# A nanobody against a carboxypeptidase regulatory-like domain

The target is a carboxypeptidase regulatory-like domain-containing protein from a Planctomycetaceae bacterium, possibly represented here by a single domain. Its site spans strands and neighbouring loops, mixing charged, polar and hydrophobic side chains. All structures and binding effects described here are predictions, not measurements.

Target sequence: MRRILNVTMLASGLLFLSLGCEPPSNAPELGEVTGVVTLDGEPLTDATVQFDPDSAIRSQGQTDKSGRYELLYQGKVKGAVLGRHIVMISKISEDSRYGHHEFLPERYWREPTLRREVKAGKNVINLELTSDPSPDSE

Starting nanobody: QVQLVESGGGLVRPGGSLRLSCAASGSISSFPVLGWYRQAPGKQRELVARIIGESSTNYADSVKGRFTISRDNAKNAVYLQMNSLKPEDTAVYYCNAYNPFNRSDDYWGQGTQVTVSS

Modelled complex:
């Protein structure tokens, strides 16, 4: 019995060696991003916040019942790549009788105008949206 | 609900041209961002070009002046015209779209291989 267990352990070790062919690339440096989204001064709940950088894959998060969000890169790692981002916010109606409808003005999701920079370390980025056709909601 | 299918990849000599197409199974007229990404072996996926809204475009510095992104809402298609191709452009090219009606992840195509070689 003891000799059989040792052979099994050695075979498992060899299996790990066959999986060691990962690409030699650096992950991008990320800055952590959190904040609060408001619409006309009220917390915007259950909305998607998307930070779309000029060079790499976007990060996104969902606002909670207090309007707070945290960005995840590739759905797993806290943060977003450093540098400039186009910021999009969308909130979709979930009423299946009327289909899916975008809740926010088009300047936040169809024709996004918000820009933010992500720096190394922690970033607190609040997004103060308006429902009026105002050109600036920062 | 939207499926993206890339086509037009292949083998081309340096200095040549290719036109990539991305066909969508549904309407793209309301999509805020459509784009092309690429991934070479051993590298991370990178942005090549995107259209923001109807006409605002961004390009990676390495492709400016050589590549042109366009959208055709009537055909539900996104294009990438690639001119003056270089060996460094060799990669799998992916179409990407954000759909505000679906709260899941971004939509990605399966990719199309572009190989620039003598």
């Amino acid at each position: 019995m003891r000799r059989i267990l040792n052979v099994t352990m050695l075979a498992s070790g060899l299996l790990f060696l066959s999986l060691g062919c990962e690409p030699p690339s650096n992950a991008p440096e990320l800055g952590e991003v959190t904040g609060v989204v408001t619409l006309d001064g009220e917390p915007l709940t259950d909305a998607t916040v998307q930070f779309d950088p000029d060079s790499a894959i976007r990060s996104q998060g969902q606002t909670d019942k207090s309007g707070r969000y945290e960005l995840l890169y590739q759905g797993k790692v806290k943060g977003a790549v450093l540098g400039r981002h186009i910021v999009m916010i969308s909130k979709i109606s979930e009423d299946s009788r009327y289909g899916h409808h975008e809740f926010l003005p088009e300047r936040y999701w169809r024709e996004p105008t918000l820009r933010r920079e992500v720096k190394a370390g922690k970033n607190v980025i609040n997004l103060e949206l308006t429902s009026d056709p105002s050109p600036d909601s920062e | 609900q939207v499926q993206l299918v890339e086509s037009g990849g292949g083998l081309v000599r340096p200095g040549g041209s290719l036109r990539l197409s991305c066909a969508a199974s549904g309407s793209i007229s309301s999509f805020p961002v459509l784009g092309w990404y690429r991934q070479a072996p051993g590298k991370q996926r990178e942005l090549v070009a995107r259209i923001i809204g109807e006409s605002s475009t961004n390009y990676a510095d390495s492709v400016k002046g050589r590549f042109t992104i366009s959208r055709d809402n009537a055909k539900n298609a996104v294009y990438l015209q690639m001119n003056s191709l270089k060996p460094e452009d060799t990669a799998v090219y992916y179409c990407n779209a954000y759909n505000p009606f679906n709260r899941s992840d971004d939509y990605w195509g399966q990719g199309t291989q572009v190989t620039v070689s003598s």

Numbering is sequential along each chain and follows no antibody scheme. Each variant is made from, and compared with, the best design so far, called the template. Only an improvement replaces the template.

## 1. Position 106

Binder aspartate 106 is mutated to phenylalanine. This CDR3 aspartate lies against target Arg58 and forms a salt bridge with it.

The predicted effect is strongly negative, and no reliable binding pose emerges. Phenylalanine adds bulk and cannot balance the arginine's charge, which suggests that the ion pair matters.

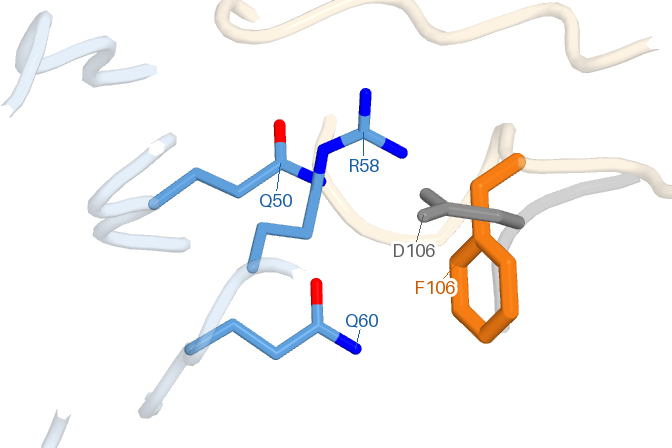
Aspartate 106 (gray) to phenylalanine (orange), overlaid on the template's pose, with target Gln50, Arg58 and Gln60 in blue. Here and below, any dashes link polar atoms that lie close in one sampled model; the text follows the consensus of the predictions, so the two can differ.

## 2. Positions 29 and 30

Two CDR1 mutations come together: serine 29 to arginine and serine 30 to proline. Ser29 grazes target Arg110, while Ser30 has no lasting contact.

Predicted binding is essentially unchanged, and neither mutation is kept. Arg29 also only brushes Arg110, so both positions probably lie too far out to contribute much.

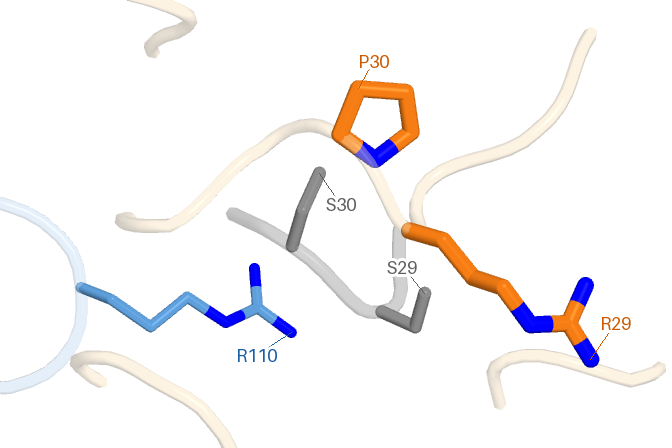
Serine 29 to arginine and serine 30 to proline, with target Arg110.

## 3. Glutamate at position 53

In CDR2, glycine 53 is mutated to glutamate. The glycine makes marginal contact with target Arg110 and Glu111.

The mutation is predicted to impair binding and leaves the pose uncertain. A side chain may crowd this spot, or the loop may need glycine's backbone freedom.

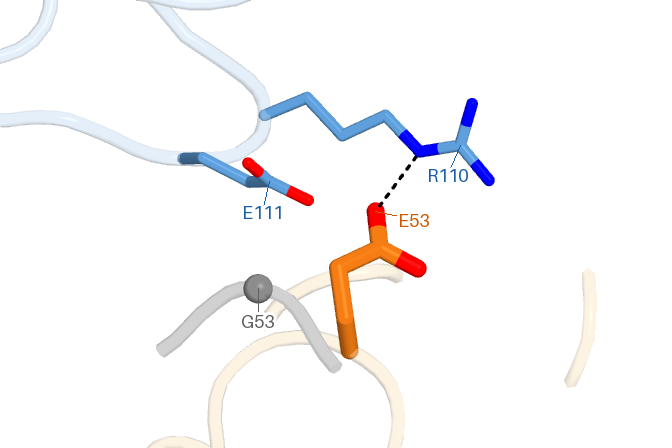
Glycine 53 to glutamate, with target Arg110 and Glu111.

## 4. Asparagine at position 53

Mutating glycine 53 to asparagine brings a smaller, neutral side chain to the same target loop.

The modelled interface deteriorates, with no dependable pose. Since asparagine is uncharged, repulsion alone is unlikely to explain this position's sensitivity.

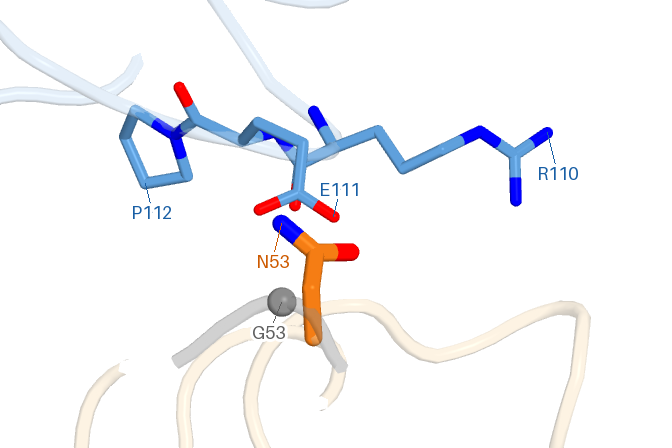
Glycine 53 to asparagine, overlaid on the template's pose, with target Arg110, Glu111 and Pro112.

## 5. Lysine at position 53

Glycine 53 to lysine places a positive charge near target Arg110 and Glu111.

The predicted effect is negative, and the contacts cannot be resolved. Acidic, neutral and basic replacements all do worse, pointing to a constraint of space or backbone shape.

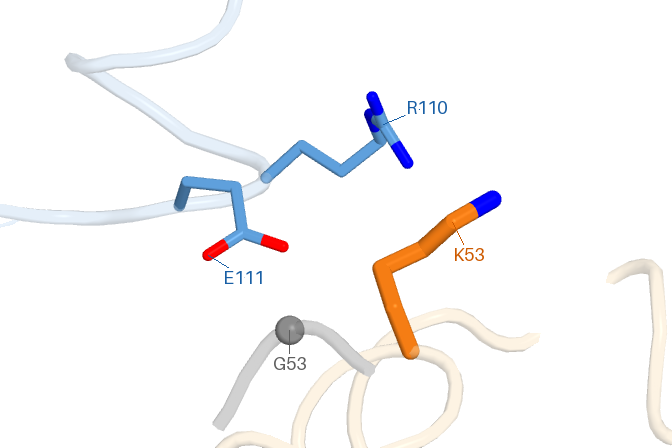
Glycine 53 to lysine, with target Arg110 and Glu111.

## 6. Positions 30 and 53

Serine 30 to glycine accompanies glycine 53 to asparagine. Of the original residues, only Gly53 skims the target, at Arg110 and Glu111.

This pair is predicted to impair binding and yields no trustworthy pose. The result resembles that of asparagine alone, so any added CDR1 flexibility apparently fails to compensate.

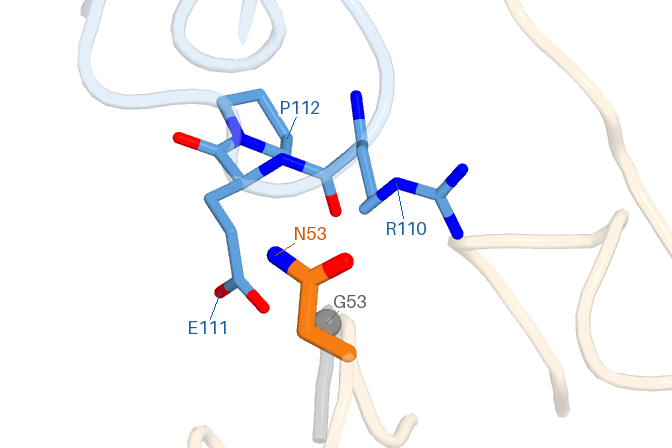
Glycine 53 to asparagine, overlaid on the template's pose, near target Arg110, Glu111 and Pro112.

## 7. Positions 53 and 96

Glycine 53 to arginine, beside the same target loop, is combined with asparagine 96 to tyrosine in CDR3. Asn96 hydrogen-bonds to target Arg58.

The modelled interface deteriorates sharply, leaving no clear pose. A bulky tyrosine may disrupt the contact with Arg58 and add to the cost of replacing glycine, but the two effects cannot be separated.

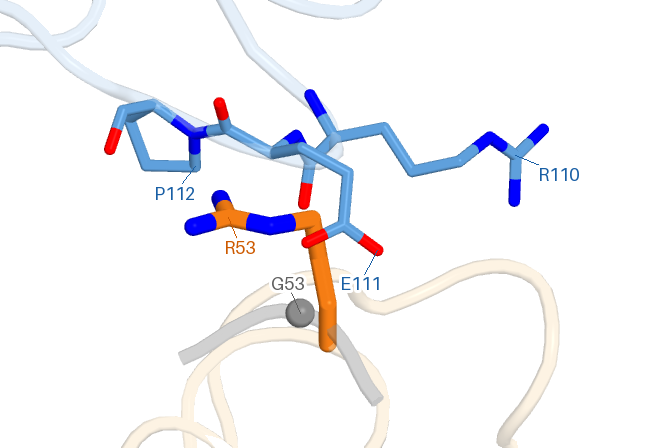
Glycine 53 to arginine, overlaid on the template's pose, with target Arg110, Glu111 and Pro112.

## 8. Position 98

In CDR3, tyrosine 98 is mutated to glutamine. The tyrosine rests on target Gln50 and hydrogen-bonds to target Ser90, both in strands.

A large negative effect is predicted, and the binder cannot be placed reliably. Glutamine can still form hydrogen bonds, so lost nonpolar packing surface is a plausible cause.

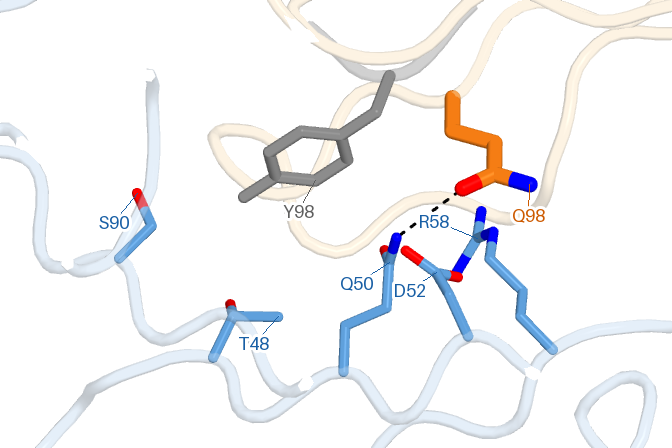
Tyrosine 98 to glutamine, with target Thr48, Gln50, Asp52, Arg58 and Ser90.

## 9. Positions 30 and 98

This variant pairs serine 30 to aspartate with tyrosine 98 to threonine. Ser30 has no regular partner, whereas Tyr98 meets target Gln50 and Ser90.

The mutations are predicted to impair binding severely, and the pose is unresolved. Threonine may be too short to replace the ring's packing, although the aspartate could also contribute.

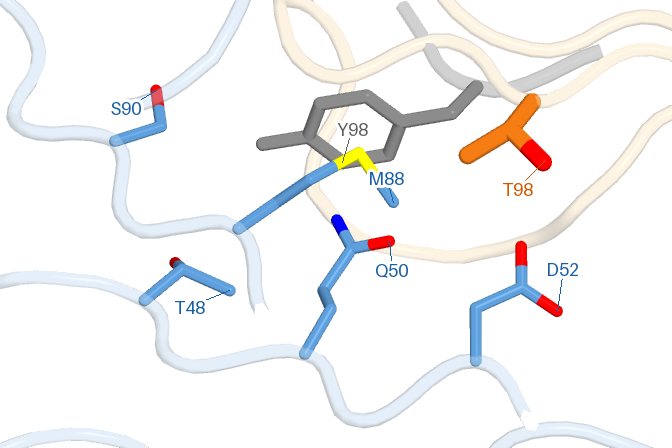
Tyrosine 98 to threonine, with target Thr48, Gln50, Asp52, Met88 and Ser90.

## 10. Positions 50 and 100

Arginine 50 to tyrosine in CDR2 accompanies proline 100 to leucine in CDR3. Arg50 forms salt bridges with target Asp52 and Asp54 and hydrogen-bonds to the backbone of target Pro53. Pro100 lightly touches target Ile92.

The predicted effect is strongly negative, with no credible pose. Removing the acidic patch's positive partner is a likely cause, though losing proline may also loosen CDR3.

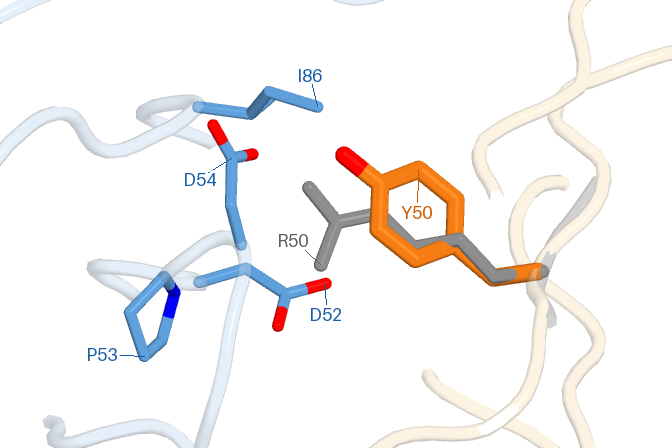
Arginine 50 to tyrosine, overlaid on the template's pose, with target Asp52, Pro53, Asp54 and Ile86.

## 11. Positions 54 and 103

The mutations are glutamate 54 to serine in CDR2 and arginine 103 to glycine in CDR3. Glu54 grazes target Glu111. Arg103 forms a salt bridge with target Glu94 and hydrogen-bonds to the backbone of target Asp46.

The modelled interface improves, and this variant becomes the template. Ser54 makes a backbone hydrogen bond to Glu111, while Gly103 merely brushes target Ile92. The new bond and reduced repulsion between glutamates may outweigh the lost arginine contacts, but neither mutation is tested alone.

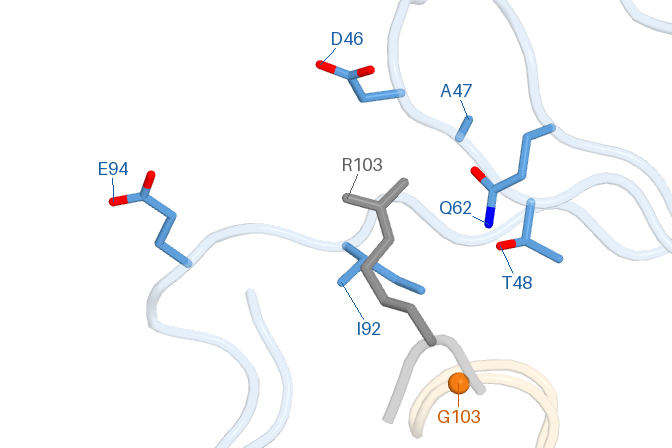
Arginine 103 to glycine, with target residues including Asp46, Ile92 and Glu94.

## 12. Positions 98 and 103

Tyrosine 98 to aspartate is paired with glycine 103 to tryptophan. In this template, Tyr98 lies against target Gln50 and Arg58 and hydrogen-bonds to Gln50 and Gln60. Gly103 just reaches target Ile92.

The pair is predicted to impair binding greatly. Asp98 forms a salt bridge with Arg58 and Trp103 leans on Ile92, but the pose shifts. Binder Ser29 gains a backbone hydrogen bond to target Arg110, while binder Tyr37, Leu47 and Asn96 lose interactions with target Ile57, Ser55 and Arg58, respectively. Attractive local contacts apparently cannot repay the wider disruption.

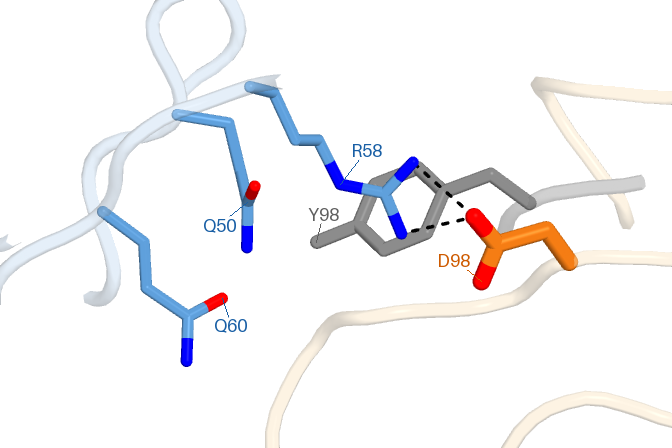
Tyrosine 98 to aspartate, with target Gln50, Arg58 and Gln60.

## 13. Positions 101 and 104

CDR3 receives phenylalanine 101 to aspartate and serine 104 to threonine. Phe101 nestles against target Ser90, His101 and Trp109, and Ser104 hydrogen-bonds to target Gln60.

The predicted effect is roughly neutral, so the template stays. Asp101 contacts target Ile92 and Trp109 but approaches the like charge of Glu102, and Thr104 has no stable partner. These contacts do not readily explain the tolerance.

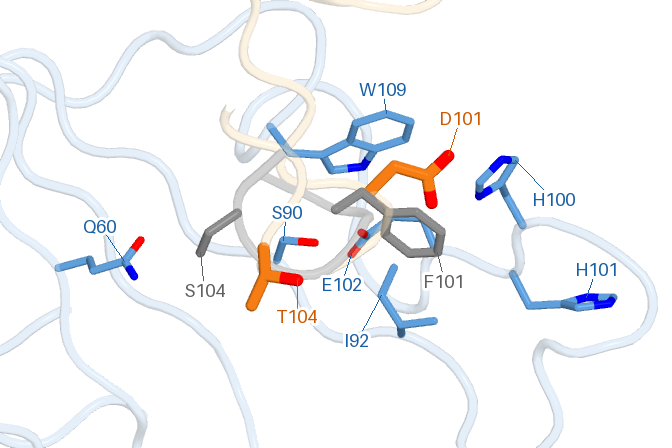
Phenylalanine 101 to aspartate and serine 104 to threonine, with target residues including Gln60, Ile92, Glu102 and Trp109.

## 14. Position 101

Binder phenylalanine 101, which contacts target Ser90, His101 and Trp109, is mutated to histidine.

The predicted effect is positive, and the mutation is carried forward. The histidine fits against target Ile92, Glu102 and Trp109 and hydrogen-bonds to Glu102. It probably suits this site by keeping a flat ring while offering the carboxylate a hydrogen-bond donor.

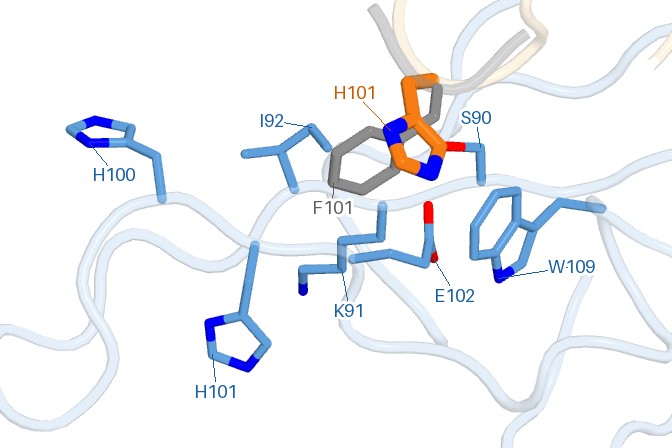
Phenylalanine 101 to histidine, with target residues including Ser90, Ile92, Glu102 and Trp109.

## 15. Positions 32 and 98

Proline 32 to tyrosine in CDR1 accompanies tyrosine 98 to leucine. Pro32 rests on target Arg110. Tyr98 contacts target Gln50, Arg58 and Met88, with a hydrogen bond to Gln50.

Together they are predicted to improve binding, and both enter the template. Tyr32 covers target Trp109 as well as Arg110, while Leu98 stays against Gln50 and Arg58. Binder Gln44 gains contact with target Asn26, although binder Tyr37 loses its interactions with target Ile57 and Arg58, and binder Arg50 loses a hydrogen bond to the backbone of target Asp52.

Leucine may preserve nonpolar packing that glutamine, threonine and aspartate cannot, while the new tyrosine broadens the interface. Neither mutation can be credited alone.

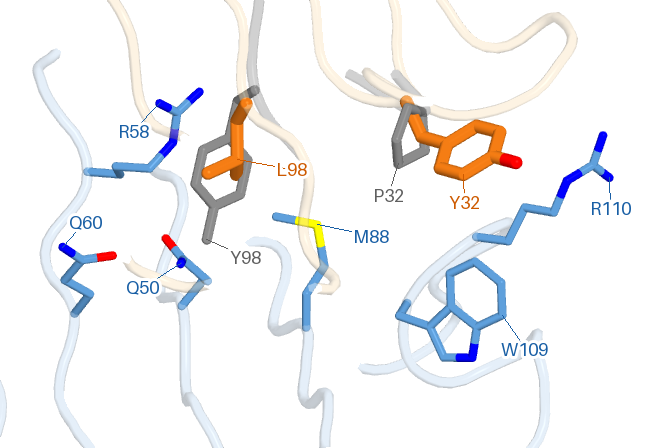
Tyrosine 98 to leucine and proline 32 to tyrosine, with target residues including Gln50, Arg58, Trp109 and Arg110.

## 16. Positions 52 and 106

Isoleucine 52 to leucine in CDR2 is combined with aspartate 106 to proline. Ile52 sits against target Ile86 and Pro112, and Asp106 pairs with target Arg58.

The modelled interface deteriorates greatly, and neither mutation is kept. Leu52 retains both neighbours, but Pro106 hardly reaches Arg58. Binder Pro100 loses contact with target Met88, and binder His101 loses its backbone hydrogen bond to target Ser90, though binder Gln44 gains a bond to the backbone of target Asn26. The missing salt bridge and a distorted CDR3 are the likeliest causes, consistent with variant 1.

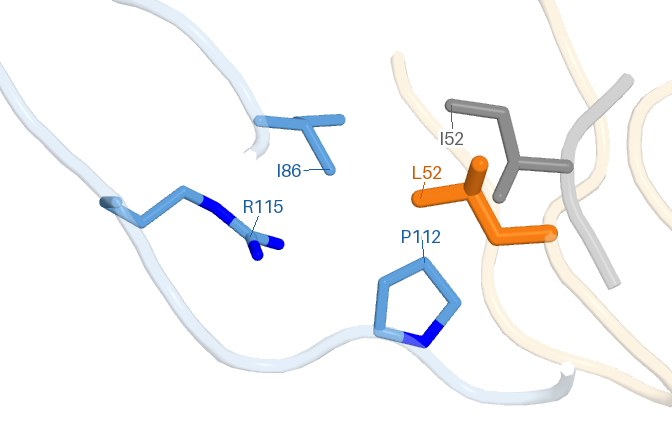
Isoleucine 52 to leucine, with target Ile86, Pro112 and Arg115.

## The resulting design

Variant 15 is the best overall, with predicted binding far better than the starting nanobody's. It carries proline 32 to tyrosine, glutamate 54 to serine, tyrosine 98 to leucine, phenylalanine 101 to histidine and arginine 103 to glycine.

Final nanobody: QVQLVESGGGLVRPGGSLRLSCAASGSISSFYVLGWYRQAPGKQRELVARIIGSSSTNYADSVKGRFTISRDNAKNAVYLQMNSLKPEDTAVYYCNALNPHNGSDDYWGQGTQVTVSS

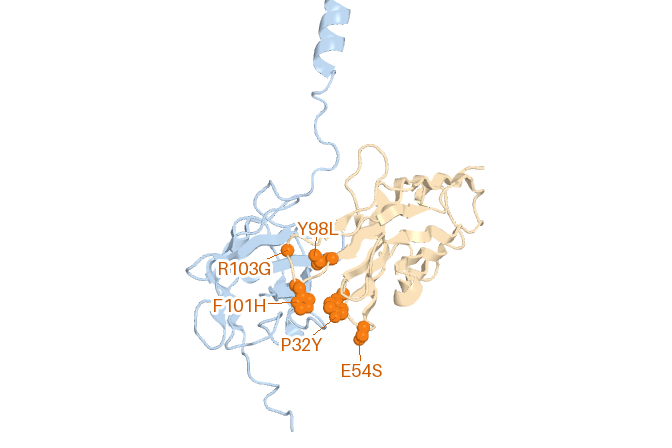
The final complex, with the target pale blue, the binder pale orange and side chains that differ from the start as orange spheres.

## What the target wants

The predictions favor two charged anchors: binder Arg50 against target Asp52 and Asp54, and binder Asp106, supported by Asn96, against target Arg58.

Around these, they favor nonpolar packing at binder position 98 and a hydrogen-bonding ring at 101, facing target Glu102. An aromatic residue at 32, a small neutral one at 54 and glycine at 103 are also favored, though only as members of pairs. In the final model, binder Val33 and Pro100 cover target Met88, binder Ile52 meets target Ile86 and Pro112, and the framework rests on the target loops around Asn26 and Ile57.

The predictions argue against replacing binder Gly53, putting small or flexible polar residues at 98, or removing either anchor's charge.